# Side-chain requirements of a minibinder against an Amycolatopsis sugar isomerase

The target was a sugar isomerase from Amycolatopsis orientalis, represented by a sequence that may cover only one domain.

Target sequence: MTQAKRVAKPWGEERWLVPEGSPFGFKMIVVRKGNRTSLQYHEEKEEANLVLRGEGRLIFAETPNAPRAAYPLAPGDIVRVVPGQVHRIEATADIVLIEVSTPELDDVIRLEDDTGRKHGRIQQEHHD

The binder was a helical miniprotein of 71 residues.

Starting sequence: SVEERLRETLRHALEIVIETESVRILERLLEFFDIYKKAIAGYGPALVRVVEEAKEDVRRAIEELKRRRAQ

Backbone model:
Amino acid sequence: MTQAKRVAKPWGEERWLVPEGSPFGFKMIVVRKGNRTSLQYHEEKEEANLVLRGEGRLIFAETPNAPRAAYPLAPGDIVRVVPGQVHRIEATADIVLIEVSTPELDDVIRLEDDTGRKHGRIQQEHHD
Amino acid sequence: SVEERLRETLRHALEIVIETESVRILERLLEFFDIYKKAIAGYGPALVRVVEEAKEDVRRAIEELKRRRAQ
Repeated sequence: MTQAKRVAKPWGEERWLVPEGSPFGFKMIVVRKGNRTSLQYHEEKEEANLVLRGEGRLIFAETPNAPRAAYPLAPGDIVRVVPGQVHRIEATADIVLIEVSTPELDDVIRLEDDTGRKHGRIQQEHHD
Repeated sequence: SVEERLRETLRHALEIVIETESVRILERLLEFFDIYKKAIAGYGPALVRVVEEAKEDVRRAIEELKRRRAQ
């Protein structure tokens, strides 16, 4: 079974391109123009994202208590995130990324969220 | 098998990036695979070899795109 799972987000969408339970994660992520992901970190998950299209910025901090900085994002940019690093993508044009990761796909601690979502999996976003 | 799933996943990633028709982004995919290789190294050397094979596929795609543009 290799069919992509769609996960709707208030800021865009994810397509999970490997089955749950795989020893790794692979997603396609769209962040719509004028939207942004949660400001978040992971406790165990490590990931990398390659920007394929669009433009925006990465909000980043080394730890939850560290100063935040903004970095421009453009096609070809790679964002690497290890556990504890705080990150948020803000889209100034629709951004498309691909992400590879370790398998902890529900491992999300949201520090800020424009829609008030809690940590972890938001069940309403998972539709088959 | 896990190896077969990883191989297919990396092939799919290459297919997505090929559609950009960008040598630069294909070259970034090589770096992206190196990062991913580190993330999965703990699952054994067989998976690392699958990533190395995928990198060779990316290099071949880069050379093919360059050849087409030179004509």

The site on the target centred on a hydrophobic strand surface that included Phe26, Ala48, Leu50, Leu52, Ile78, Ile98 and Val100. It was bordered by target loops, notably Leu17 to Phe24 and the turn at Pro75 and Gly76. All structures and outcomes were computed rather than measured, the effect of each replacement being inferred from a model of the complex. Each design was made from, and compared with, the best one so far, called the template. Replacements always refer to the binder.

## Helix 2 and the strand surface

The interface after p.Leu6Met, p.Ile25Met and p.Ala39Asn was predicted to be less stable. In helix 1, Met6 lay against target Phe24 as leucine had. In helix 2, Met25 pressed on target Leu52, Pro75 and Gly76, which isoleucine had only grazed, while position 39 exchanged a marginal contact with target Thr102 for one with Val100. These contacts did not explain the decline, and the starting design remained the template.

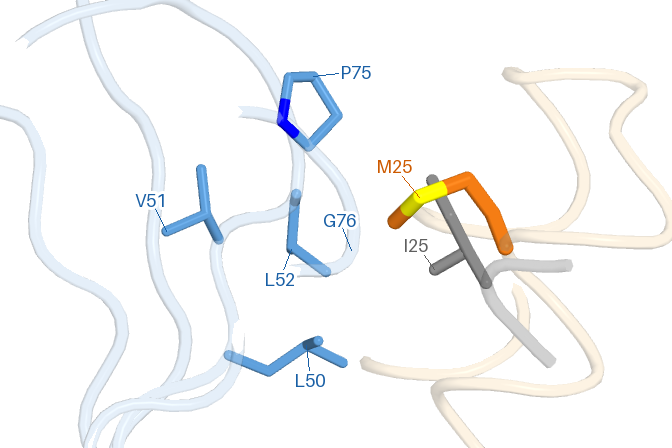
The p.Ile25Met replacement beside target Leu52, Pro75 and Gly76, with the old side chain gray, the new one orange and target residues blue. In every panel, a dashed line is a polar contact in that particular model; the discussion ignores those that don't recur across predictions.

The variant carrying p.Val2Thr, p.Leu6Met, p.Phe32Asp and p.Ile35Ala was predicted to bind far worse, and could not be placed reliably on the target. In the template, Val2 and Leu6 met target Pro23 and Phe24, Ile35 met target Ala48 and Arg80, and Phe32 covered a patch including target Leu50, Ile98 and Val100. Burying a carboxylate on that patch was a likely cost, although it was not tested separately.

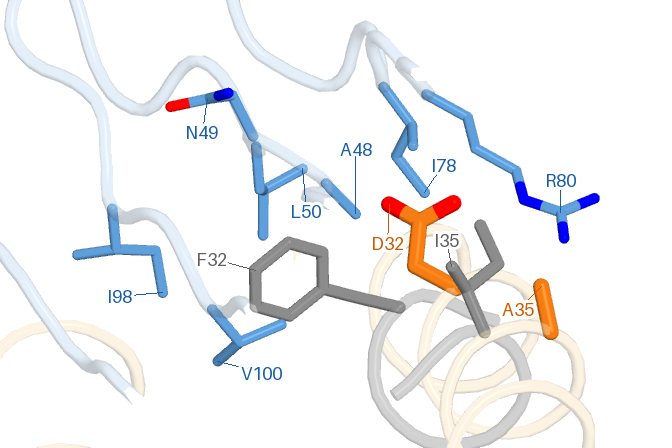
The p.Phe32Asp and p.Ile35Ala replacements, laid onto the template's pose, near target Ala48, Leu50, Arg80 and Val100.

Placing p.His12Ile, p.Glu31Pro, p.Ile35Lys and p.Ile40Met in the template shifted predicted binding very unfavorably, leaving no dependable model of the complex. His12 had rested on target Leu17, Glu31 on target Ile78 and Ile35 on target Ala48 and Arg80, while Ile40 had skimmed target Phe24. Proline, which lacks a backbone amide hydrogen, may have disrupted helix 2, and Lys35 may have been repelled by the target's arginine.

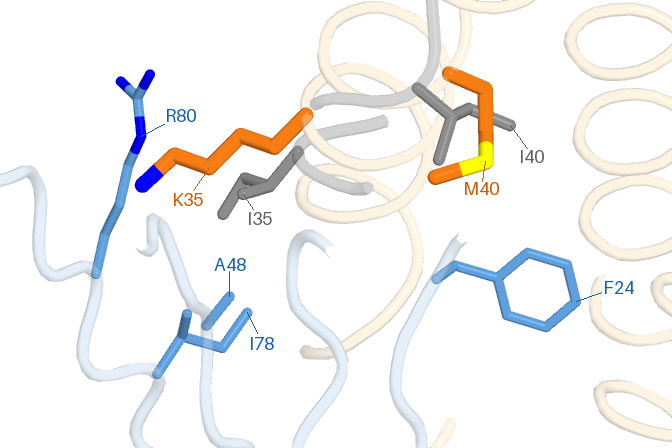
The p.Ile35Lys and p.Ile40Met replacements, laid onto the template's pose, with target Phe24, Ala48, Ile78 and Arg80.

After p.Ile16Phe, p.Glu31Asp, p.Ile35Val and p.Tyr36Met, the modelled interface was much less stable and its geometry uncertain. Ile16 had contacted target Met28 and Ile98, and Tyr36 had lain against target Phe24 and Val100. The design added bulk at position 16, removed the ring at 36 and shortened the side chains facing target Ile78 and Arg80. Any of these changes could have spoiled the fit.

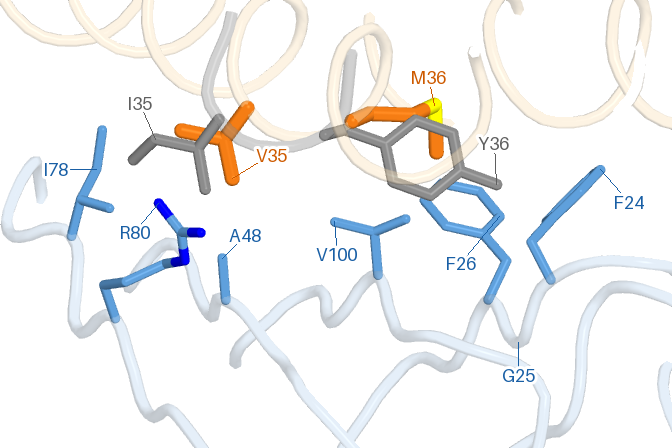
The p.Tyr36Met and p.Ile35Val replacements with target Phe24, Ala48, Arg80 and Val100.

The p.Ile25Leu variant was expected to bind worse. Isoleucine had lightly touched target Leu50, Leu52, Pro75 and Gly76, whereas leucine settled against Pro75, and the binder's Arg28 lost its contact with target Ile78. Because the two side chains are similarly hydrophobic isomers, shape probably made the difference in this template.

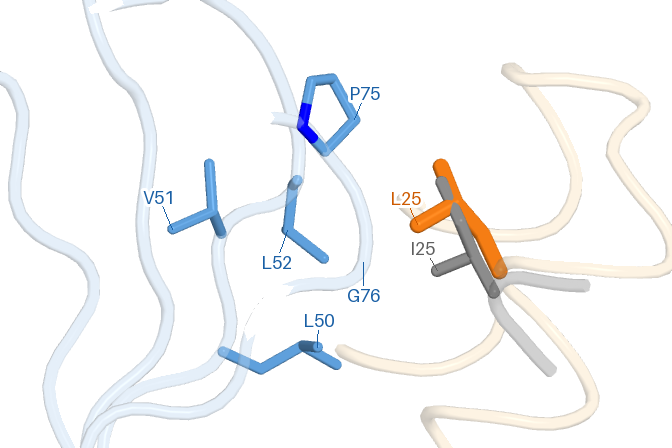
The p.Ile25Leu replacement with target Leu50, Leu52, Pro75 and Gly76.

Introducing p.Arg28Pro, p.Phe32Met and p.Ile35Leu caused a large unfavorable shift in computed binding, and no trustworthy arrangement emerged. Arg28 had hydrogen-bonded to the backbone of target Gly76 and leaned on target Ile78. Proline could not donate that bond and probably distorted helix 2, but its effect could not be separated from the altered hydrophobic shapes at positions 32 and 35.

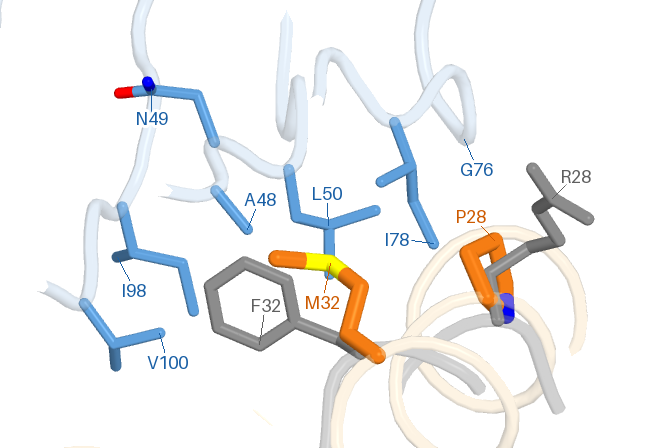
The p.Phe32Met and p.Arg28Pro replacements, laid onto the template's pose, near target Leu50, Gly76, Ile78 and Val100.

## Helix 1 and the adjoining face of helix 2

The interface after p.Val17Ala was predicted to be far less stable. Valine had made only glancing contact with target Leu52 and Ile98, and alanine retained just the former. Elsewhere, Thr9 moved from target Val18 to Leu17, Ala13 parted from target Phe26, and Ile35 from target Ala48. These scattered changes suggested that Val17 helped to seat the helices despite touching little of the target itself.

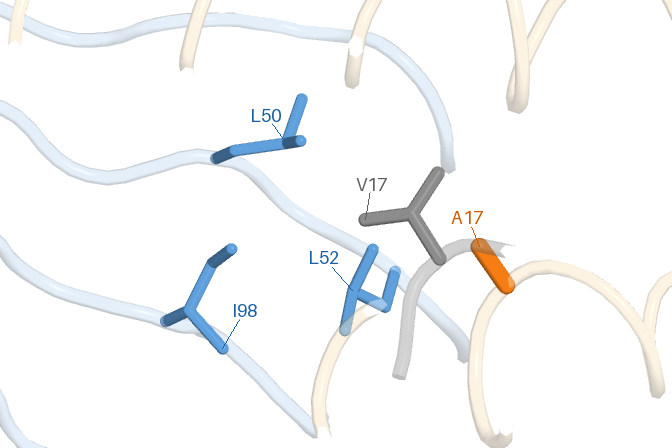
The p.Val17Ala replacement with target Leu50, Leu52 and Ile98.

The variant combining p.Val2Asn, p.Arg5Lys and p.Phe32Leu was predicted to bind better and became the template. Asn2 kept the contact with target Pro23, and Lys5 brushed target Pro19 and Ser22 where arginine had brushed Ser22 and Phe24. Leu32 still covered target Ala48, Leu50 and Val100, though it gave up Asn49, Ile98 and Glu99 in this model. An aromatic ring was therefore dispensable at position 32, but the contacts did not reveal the source of the gain.

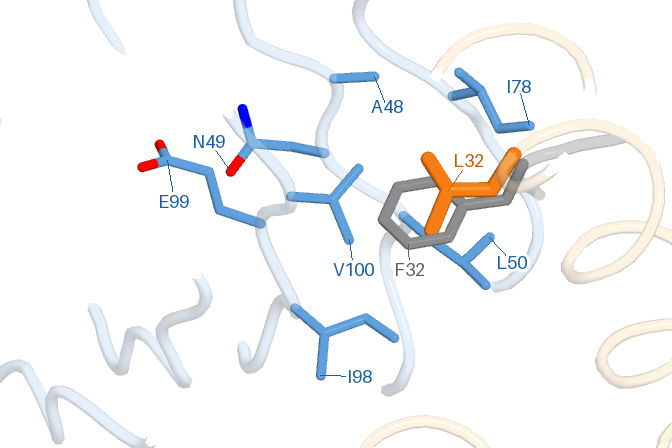
The p.Phe32Leu replacement with target Ala48, Leu50, Ile98 and Val100.

When placed in this template, p.Thr9Ile shifted predicted binding favorably, and it was carried forward. Threonine had by then been resting on target Phe26 alone, whereas isoleucine also reached target Val18, Pro19 and Phe24. Exchanging a hydroxyl for a larger hydrocarbon group presumably filled the nonpolar space between loop and strand, outweighing the loss of contact between the binder's Tyr36 and target Phe24.

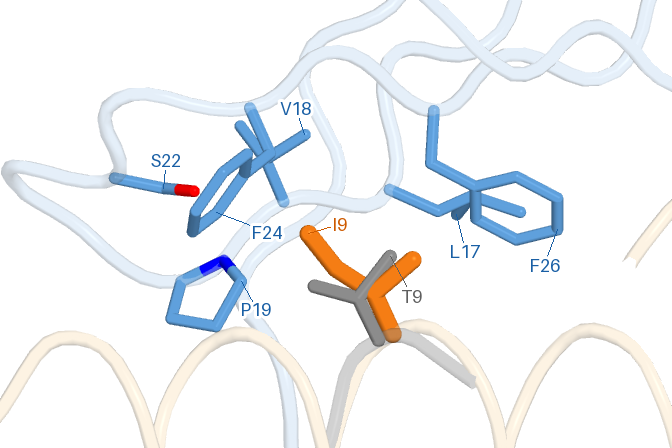
The p.Thr9Ile replacement with target Val18, Pro19, Phe24 and Phe26.

## The rim of the site

With p.Glu8Gln, p.Glu31Arg and p.Tyr36Arg, the computed interface was far less stable, and the binder's position was unresolved. Glu8 had hydrogen-bonded to target Thr2, Glu31 had lain on target Ile78, and Tyr36 had covered target Val100 while bonding to the backbone of Ser101. The added positive charge may have been unwelcome near target Arg80, and arginine was plausibly a poor substitute for a ring on a nonpolar surface.

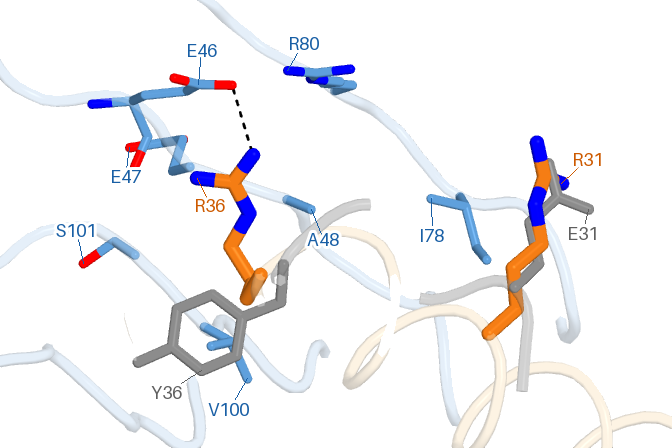
The p.Tyr36Arg and p.Glu31Arg replacements with target Ile78, Arg80, Val100 and Ser101.

The design bearing p.Val17Ile, p.Arg24Ile, p.Glu31Asp and p.Leu47Ala was expected to bind much worse. Ile17 made firmer contact with target Leu52, but the other new side chains withdrew. Position 24 lost its hydrogen bond to the backbone of target Pro75, Asp31 scarcely reached target Ile78, and position 47, in helix 3, released target Phe24. Bonds from Glu8 to the target's Thr2 side chain and from Tyr36 to target Ser101 also disappeared. These losses apparently outweighed new contacts from Tyr36 and Tyr43 to the target loop.

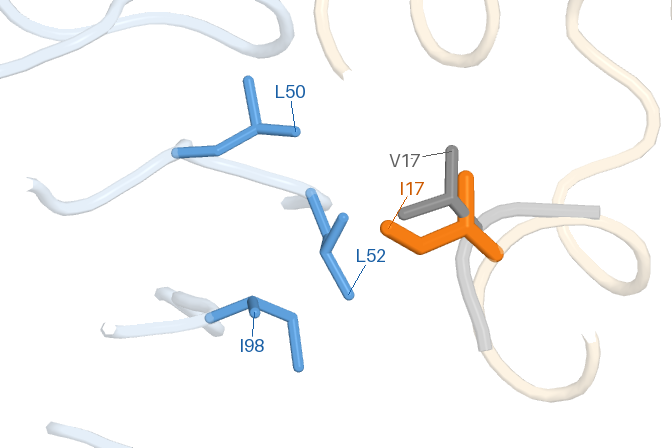
The p.Val17Ile replacement with target Leu50, Leu52 and Ile98.

Adding p.Asn2Thr, p.Lys5Arg, p.Arg24Leu and p.Ile35Met to the template moved modelled binding sharply for the worse. Position 2 slid from target Pro23 to Phe24, and Arg5 kept target Pro19 but lacked lysine's hydrogen bond to the Gly21 backbone. Leu24 could not bond to target Pro75, and Glu8 lost its bonds to target Thr2. Met35 spread onto target Ala48 and Ile78, yet this extra packing seemingly could not offset the missing polar contacts.

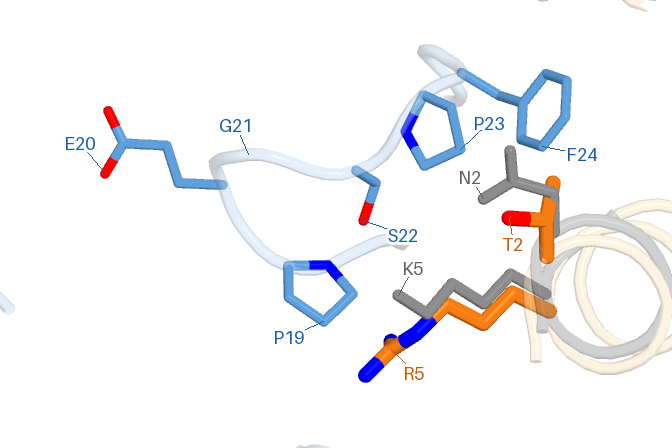
The p.Lys5Arg and p.Asn2Thr replacements along the target loop from Pro19 to Phe24.

The interface after p.His12Asn, p.Ile25Leu, p.Tyr36Phe and p.Leu47Phe was predicted to be more stable, and all four entered the template. Histidine had simply rested on target Thr2 and Phe26. Asn12, whose amide can both donate and accept hydrogen bonds, touched target Met1 and Phe26 and bonded to the Thr2 side chain and the backbones of Thr2 and Leu17. Phe36 gave up the bond to target Ser101 but joined Phe47 and Tyr43 in an aromatic cluster around target Phe24.

Either feature could have contributed, as neither was isolated. Position 25 moved from target Pro75 to Leu52. Since p.Ile25Leu had been unfavorable alone, it either suited its new surroundings or was carried by its companions.

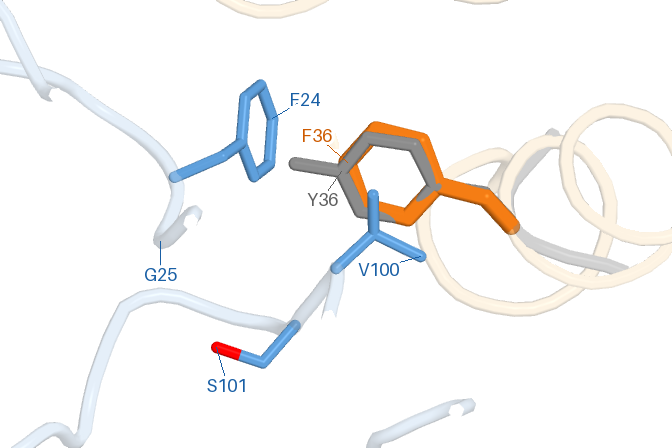
The p.Tyr36Phe replacement with target Phe24, Val100 and Ser101.

## The hydrophobic centre and its border

The p.Leu29Glu variant was predicted to bind far worse and had no well-defined placement. Leu29, in helix 2, had only skirted target Leu50 and Ile98 in the template, so lost packing alone seemed an insufficient explanation. More probably, a charge was costly in these nonpolar surroundings, whether at the interface or within the binder's own fold.

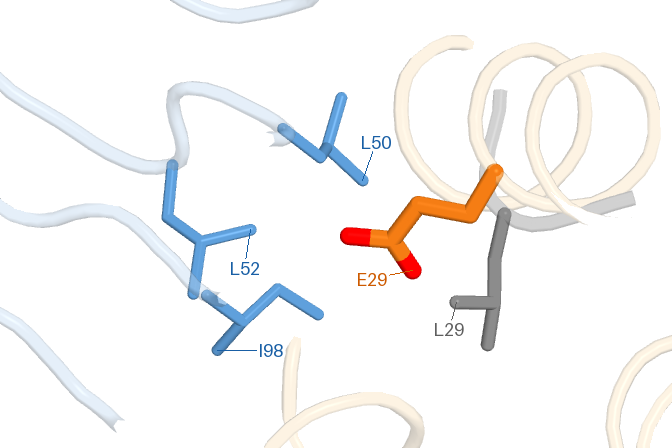
The p.Leu29Glu replacement, laid onto the template's pose, with target Leu50, Leu52 and Ile98.

Placed in the template, p.Phe36Val produced a strongly unfavorable shift in predicted binding. Phenylalanine had spanned target Phe24, Val100 and Ser101, whereas valine met Phe26 and Val100. The binder changed position, with Asn2 leaving target Pro23 and Lys5 losing its bond to the backbone of target Glu20. Valine was probably too short to bridge the loop and strand as the ring had.

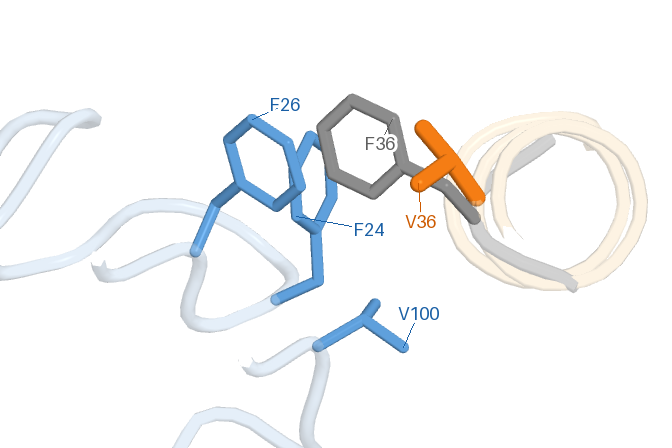
The p.Phe36Val replacement, with the old binder laid onto the new pose, near target Phe24, Phe26 and Val100.

The modelled interface after p.Ile16Thr was about as stable as before, and the template was retained. Isoleucine had sat against target Phe26 and Ile98, while threonine lay loosely among these and target Leu17, Met28 and Leu52. Close packing at this helix 1 position thus appeared to matter little, at least with a substitute that was also β-branched.

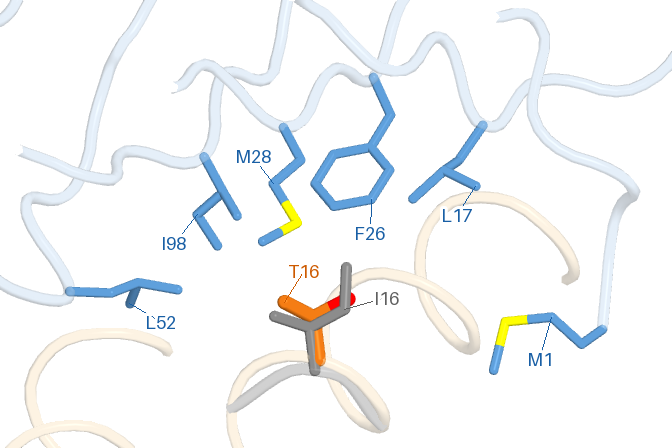
The p.Ile16Thr replacement with target Leu17, Phe26, Met28 and Ile98.

The variant with p.Leu6Ile, p.Asn12Asp and p.Val17Pro was computed to bind much worse. Ile6 stayed on target Phe24 and Pro17 met target Ile98, but Asp12 only grazed target Met1, without asparagine's hydrogen bonds. Asn2 and Lys5 lost contacts with the target loop, while Leu10, Leu29 and Phe33 gained contacts on the strands. Both the missing amide donor and a proline within helix 1 were plausible causes.

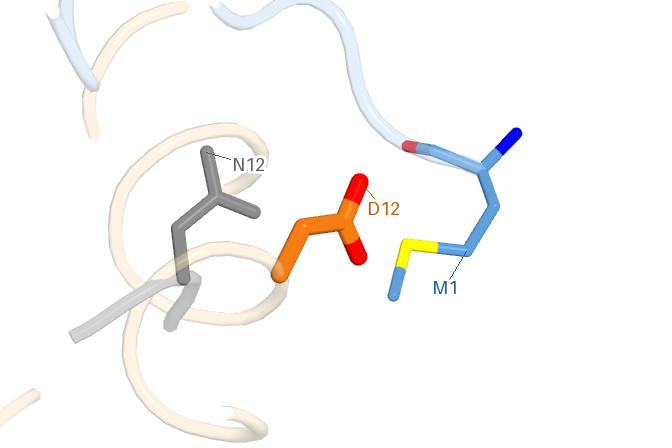
The p.Asn12Asp replacement, with the old binder laid onto the new pose, near target Met1.

## The interface as a whole

The best design carried p.Val2Asn, p.Arg5Lys, p.Thr9Ile, p.His12Asn, p.Ile25Leu, p.Phe32Leu, p.Tyr36Phe and p.Leu47Phe. It was predicted to bind far better than the starting design, and its interface was modelled with confidence.

Final sequence: SNEEKLREILRNALEIVIETESVRLLERLLELFDIFKKAIAGYGPAFVRVVEEAKEDVRRAIEELKRRRAQ

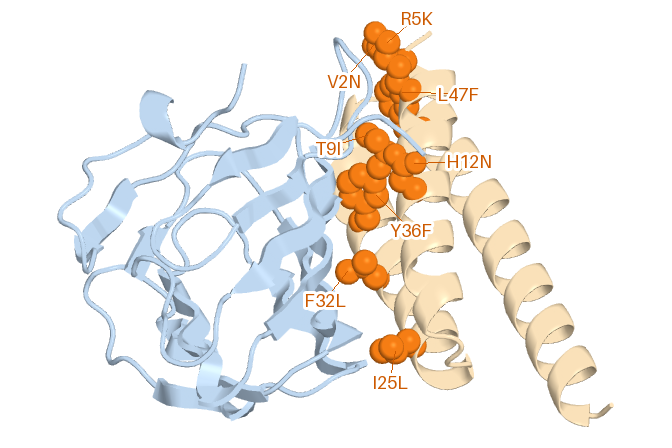
The whole final complex, with the target pale blue, the binder pale orange and side chains that differ from the start shown as orange spheres.

The predictions favored a hydrophobic binder face with hydrogen bonds around its edge. At the centre, they preferred isoleucine to threonine at position 9, against target Val18, Phe24 and Phe26, and an aromatic ring at position 36, between target Phe24 and Val100. They also favored keeping Val17 and Leu29 despite their sparse contacts. Leu32 on the strands and Phe47 beside target Phe24 were supported only in combination with other replacements, and position 16 tolerated threonine.

At the rim, also on evidence from combined replacements, the predictions favored side chains able to bond to the target backbone: Lys5 to target Glu20 and Gly21, Asn12 to target Thr2 and Leu17, Arg24 to target Pro75, and Arg28 to target Gly76. They argued against shrinking position 17 or 36 and against an acidic residue at 29. Less directly, they disfavored charge at 32 or 36, hydrophobic substitutes for Arg24, and proline within helix 1 or 2.